# Mutating a minibinder against GatB/YqeY

The target was GatB/YqeY from Candidatus Saccharibacteria.

Target sequence: MSALKERIASEMKAALLSGNRFRGDVLRNLKAAILNEEVSLGKREDGLDDAEIEKVVAREVKKRVESADLYRKNDRAELAEPEEQEAEILREFLPEQLSEAEIVAIVEDVVASMDDVSMQKMGQVIGAVKQKVGNAADGALIAKIVKEKLTK

Starting binder: DDDDYEDDDDYSEEERYLREILRIAERNLRRGERFQREFGGNDDPEVQRVVARLYRFYAREYRIVAALLQ

Computed backbone of the complex, before any changes:
């Protein structure tokens, strides 16, 4: 079992024992999402690794954010607030997200380490940056920043 | 000291776990149905796309767990 999966299970149990039912139910829901992904990927026996679990967590956060946005857009703030609270709890299990400035610095470091960097090497640069940051930055944002850097 | 709980049940430990997951999946499906009730009259295509995507995702999750119990 991955360290992240063990942490999620442990924190779920702690929340339920302390009477924090809301947090406990959110983490129980996350455990269910992890099982679904394990089945979908045919990894039920081996389980997901930490990076794969982080992807599940990110997807679960996105669902709550989208739900909250729908509710707020339609004047249902009272229904949006629990979704936002769930998203905040789930974000605890993602690596700390890098700021745009931090990603720019990493891109600059990668570019500086390479000879003759151009748009032809954009994929190579993106790959190297992704290797360094893992799930701490969105791939689309990395690609945007790399493209901006290579076209200046 | 709660050792009699598991021995008195008609279901295996794994089956009880999967049944718990199924209840969670059903609750999430009800969440998707709520979106349809709240936004069914909304003509914005982006709203309809998000609602449909969430509902289909929750329905798929439910079917996956339900199949494991069969």
């Amino acid at each position: 079992m991955s360290a992240l999966k063990e942490r999620i299970a442990s924190e779920m149990k702690a929340a339920l024992l302390s009477g924090n039912r809301f947090r406990g139910d959110v983490l129980r829901n996350l455990k269910a999402a992890i099982l679904n992904e394990e089945v979908s990927l045919g990894k039920r026996e081996d389980g997901l690794d930490d990076a794969e679990i982080e992807k599940v967590v990110a997807r679960e956060v996105k669902k709550r954010v989208e739900s909250a946005d729908l509710y707020r857009k339609n004047d249902r703030a009272e229904l949006a607030e629990p979704e936002e609270q769930e998203a905040e709890i789930l974000r605890e299990f993602l690596p700390e997200q890098l700021s745009e400035a931090e990603i720019v610095a990493i891109v600059e470091d990668v570019v500086a380490s390479m000879d003759d960097v151009s748009m032809q090497k954009m994929g190579q640069v993106i790959g190297a940056v992704k290797q360094k940051v893992g799930n701490a930055a969105d791939g689309a944002l990395i690609a945007k920043i790399v493209k901006e850097k290579l076209t200046k | 000291d709660d050792d009699d709980y598991e021995d008195d049940d008609d279901y295996s430990e794994e089956e009880r776990y999967l049944r718990e997951i199924l209840r969670i999946a059903e609750r999430n499906l009800r969440r998707g149905e709520r979106f349809q009730r709240e936004f069914g009259g909304n003509d914005d295509p982006e709203v309809q796309r998000v609602v449909a995507r969430l509902y289909r995702f929750y329905a798929r999750e439910y079917r996956i767990v339900a199949a494991l119990l069969q």

All structures and changes in binding described here were computational predictions, and none was checked by experiment.

## Helix 1 and the target's R28 to R44

Round 1 made E14->R, which ranked worse than the starting design. Binder E14 had formed a salt bridge with target R44. Arginine put two positive charges together instead, a likely reason for the drop.

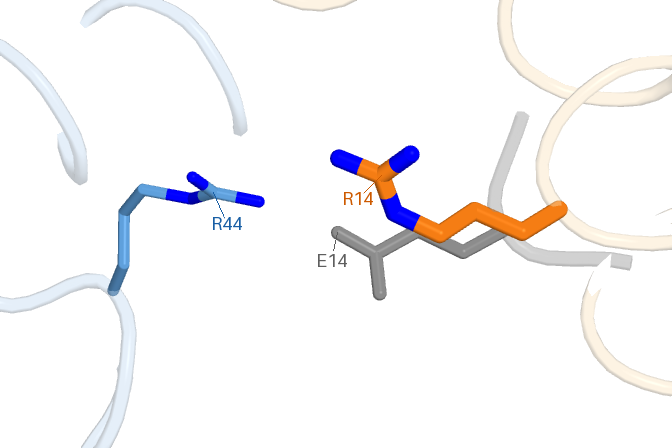
E14->R beside target R44, with the old side chain gray, the new one orange and target residues blue. Throughout, dashed lines are the polar contacts of just the one model drawn; the discussion ignores those that don't recur across predictions.

In round 2, I21->A left the ranking about level and was not kept. The isoleucine had rested against target A32 and L35, which alanine hardly reached. Binder Y17 gained contact with target L35, perhaps compensating.

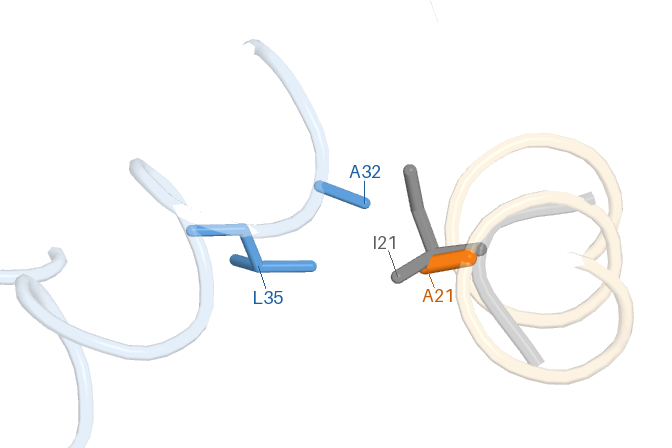
I21->A with target A32 and L35.

Round 3 combined E14->V/I24->V/N28->R/R53->M and ranked far lower. Binder E14 and R53 had made salt bridges to target R44 and E66, binder I24 had lain against target R28, N29 and A32, and binder N28 had hydrogen-bonded to target N29. The variant could not be placed reliably on the target, so its contacts and the mutation responsible were unknown.

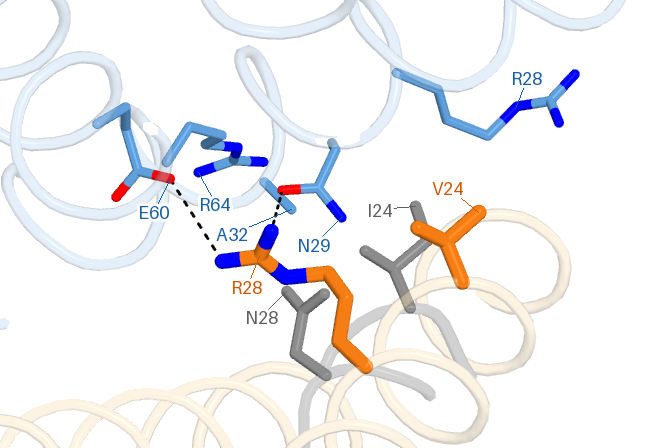
N28->R and I24->V with target R28, N29, A32, E60 and R64.

I24->Y, in round 4, was strongly disfavored by the calculation. Tyrosine still touched target R28 and A32 but lost target N29. This spot probably suited the compact, branched isoleucine better than a long aromatic side chain.

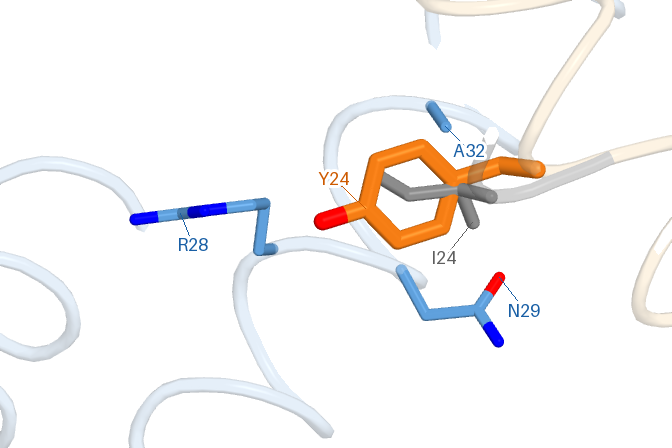
I24->Y with target R28, N29 and A32.

## Both helices around the target's L35

Round 5 tried V65->M on helix 2, which was expected to help and became the running best. Valine had only grazed target N36, whereas methionine settled against target L35, N36 and V39. Its longer, flexible, nonpolar side chain seemed to fill space that valine left empty.

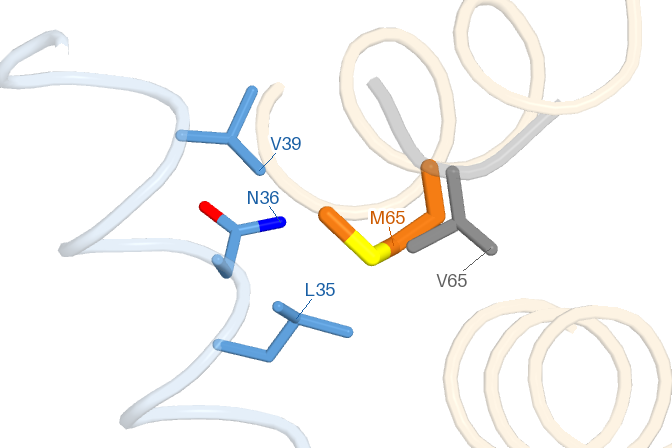
V65->M with target L35, N36 and V39.

The pair I21->Y/I24->L ranked worse than the running best in round 6. Binder Y21 added target K31 to that position's contacts, but binder L24 held only target R28, losing N29 and A32. Binder M65 also lost target V39. Shape may again have mattered at position 24, although neither mutation was tested alone.

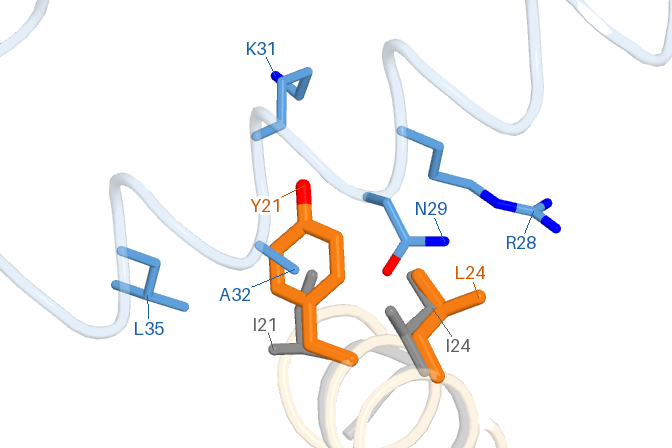
I21->Y and I24->L with target R28, N29, K31, A32 and L35.

In round 7, Y17->E was expected to hurt. The tyrosine had brushed target L35, while glutamate formed a salt bridge with target K31, and binder L68 lost contact with target V39. An exposed salt bridge competes with water, and this one apparently did not repay the lost nonpolar contact.

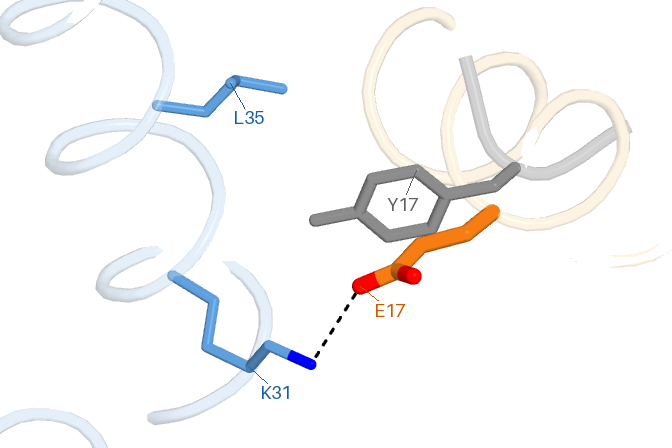
Y17->E with target K31 and L35.

## The face from the target's R59 to Y71

F35->D made little difference to the ranking in round 8 and was set aside. The phenylalanine, on helix 1, had covered target S67, L70 and Y71. Aspartate kept only Y71 but hydrogen-bonded to it, as did binder R34. These polar contacts may have offset the missing ring.

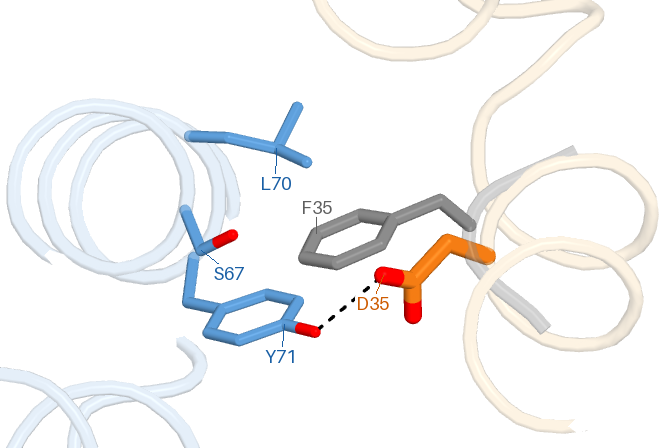
F35->D with target S67, L70 and Y71.

Round 9 introduced E14->R/V47->T/F57->Y/E61->Q, which ranked higher and became the running best. Binder Y57 kept phenylalanine's contact with target K63, also reached target R59 and E60, and hydrogen-bonded to the latter. Binder Q61 retained a backbone hydrogen bond with target N36, giving up a salt bridge to target K63 but removing a negative charge near target E60. Binder T47 touched target L70 as valine had, and binder R14 lost the bridge to target R44. Since E14->R alone had ranked worse, the gain plausibly came from helix 2, though no single mutation could be credited.

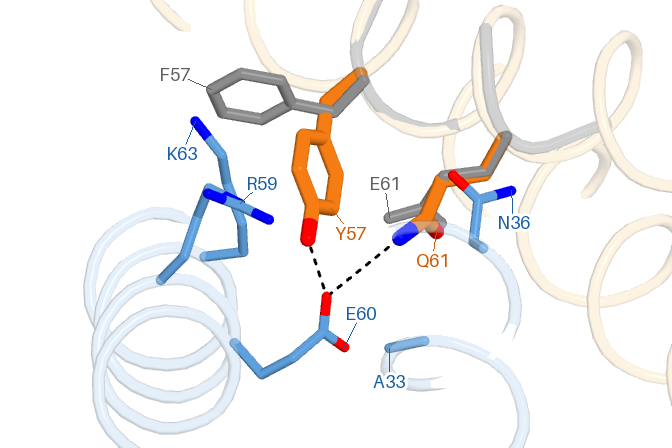
E61->Q and F57->Y with target A33, N36, R59, E60 and K63.

The calculation favored I21->A/F35->I in round 10, making it the running best. Both side chains shrank: binder A21 scarcely reached target A32 and L35, and binder I35 kept target S67 but lost L70 and Y71. Meanwhile, binder Y17 and L18 met target L35, and binder L54 met target E66. The helices may have seated better, but the contacts did not clearly explain the gain, and I21->A alone had been neutral in an earlier design.

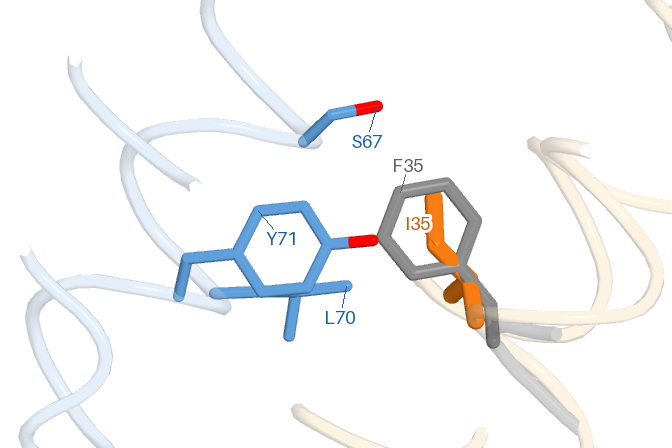
F35->I with target S67, L70 and Y71.

Round 11, I35->R/L54->H, ranked lower. Binder R35 hydrogen-bonded to target S67 and Y71 and formed a salt bridge with target E83. Binder H54 kept leucine's contacts with target K63 and E66 and added hydrogen bonds to target E66 and S67. However, binder R31 lost its bridge to target E86, and binder R34 left target L79. Those losses, or the cost of stripping water from polar groups, may have outweighed the new bonds.

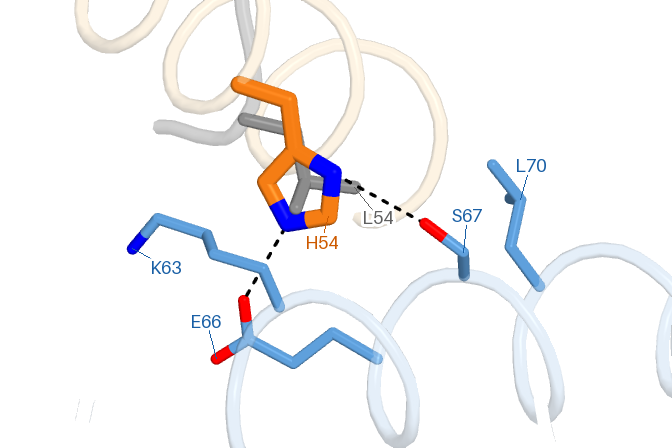
L54->H with target K63, E66, S67 and L70.

With F39->Y/V51->A in round 12, the ranking hardly moved and the running best stayed. Tyrosine lay against target L70, Y71 and N74 just as phenylalanine had, and binder position 51 remained marginal to target L70. Keeping the aromatic ring probably preserved what mattered here.

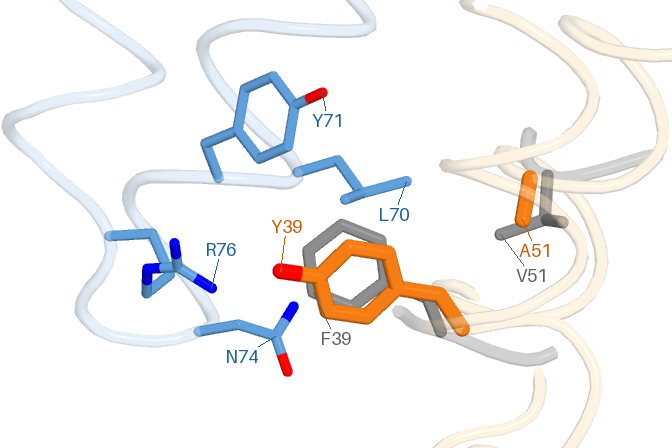
F39->Y and V51->A with target L70, Y71, N74 and R76.

## Contacts across both helices

Round 13 tested L18->R/N28->L/R53->K/R60->L, which ranked far worse. Binder L18 had touched target L35, binder N28 and R60 had hydrogen-bonded to target N29 and S40, and binder R53 had paired with target E66. Leucine cannot make those side-chain hydrogen bonds, but no dependable binding arrangement emerged to show what went wrong.

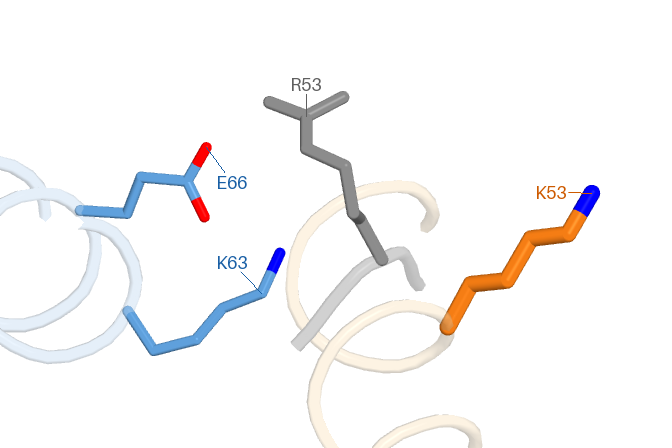
R53->K with target K63 and E66, with the variant laid onto the earlier design's pose.

N28->D/F39->Y/T47->E/M65->S was heavily disfavored in round 14. The mutations put negative charges where the binder had met target N29 and L70, and shortened the methionine touching target N36. F39->Y had been tolerated in round 12, making the others likelier causes. The modelled complex was too uncertain to say more.

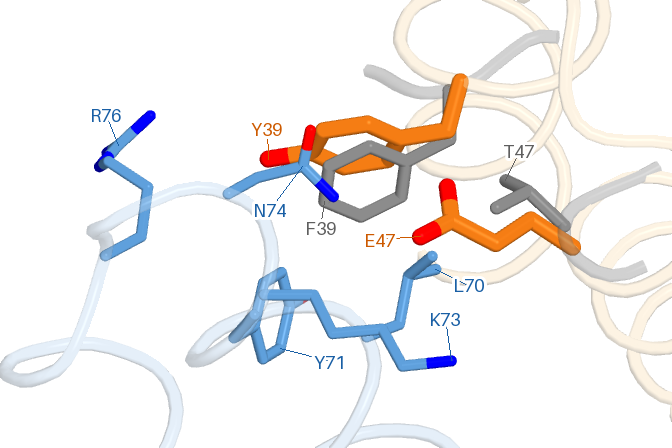
F39->Y and T47->E with target L70, Y71, K73, N74 and R76.

In round 15, Y17->N/F39->I/L54->D/R60->Y ranked much lower. Binder N17 hardly reached target L35, and binder I39 kept target N74 but lost L70 and Y71. Binder D54 traded leucine's packing for a salt bridge with target K63, at the price of sitting near the negative target E66. Binder Y60 lost the hydrogen bond to target S40. The combined loss of nonpolar contact was a plausible cause.

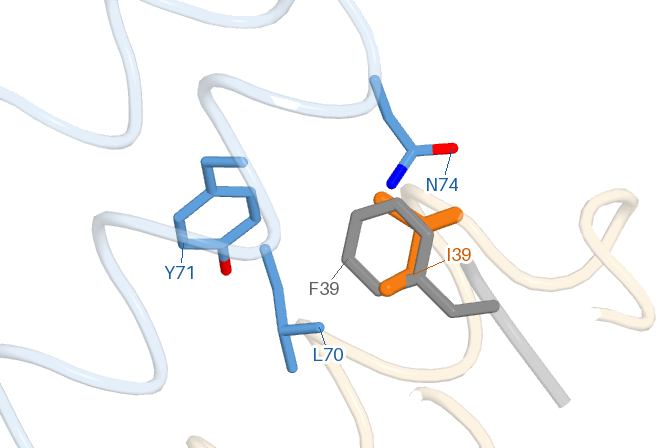
F39->I with target L70, Y71 and N74.

## The binder's acidic N-terminal end

D9->S, in round 16, ranked about the same and was not adopted. Neither side chain made lasting contact with the target, consistent with a position outside the interface.

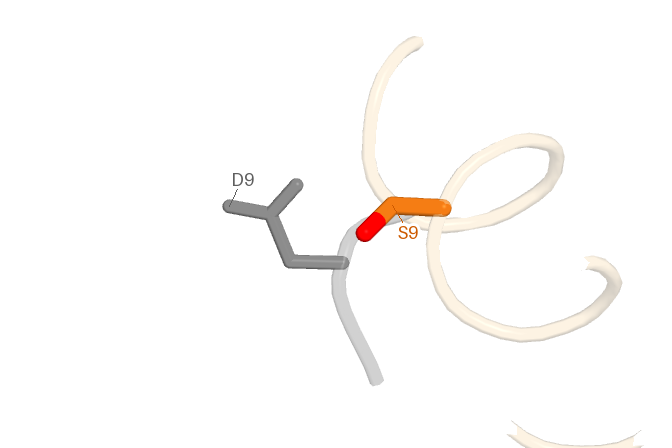
D9->S, with no target residue close enough to be drawn.

## What this target wants from a binder

The overall best design came from round 10 and carried E14->R/I21->A/F35->I/V47->T/F57->Y/E61->Q/V65->M. It ranked far better than the start, and its interface was predicted with confidence.

Final binder: DDDDYEDDDDYSERERYLREALRIAERNLRRGERIQREFGGNDDPETQRVVARLYRYYARQYRIMAALLQ

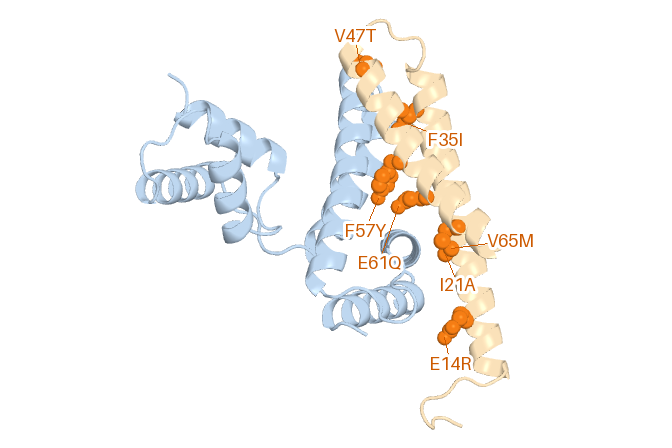
The whole final complex, with the target pale blue, the binder pale orange and side chains that differ from the start as orange spheres.

The predictions favored well-fitted nonpolar side chains: isoleucine at binder position 24 against target R28, N29 and A32, and methionine at 65 beside target N36. Only the latter was a gain traced to one mutation. Results from combined mutations also pointed to an aromatic ring at binder 39 over target L70 and Y71, and leucine at 54 against target K63 and E66. Binder Y17 and L18 covered target L35, while positions 21 and 35 tolerated smaller residues.

Near target E60, the favored design had a hydrogen-bonding tyrosine at binder 57 and a neutral glutamine at 61. It retained binder N28, R53 and R60 as polar partners for target N29, E66 and S40. Every variant that changed N28 fell sharply, though always with other mutations present.

The calculation disfavored tyrosine at binder 24 and glutamate at 17, and new polar bonds did not reliably repay lost packing. It also disfavored arginine at binder 14 beside target R44 when tested alone, so that residue's survival in the best design was no evidence that it helped.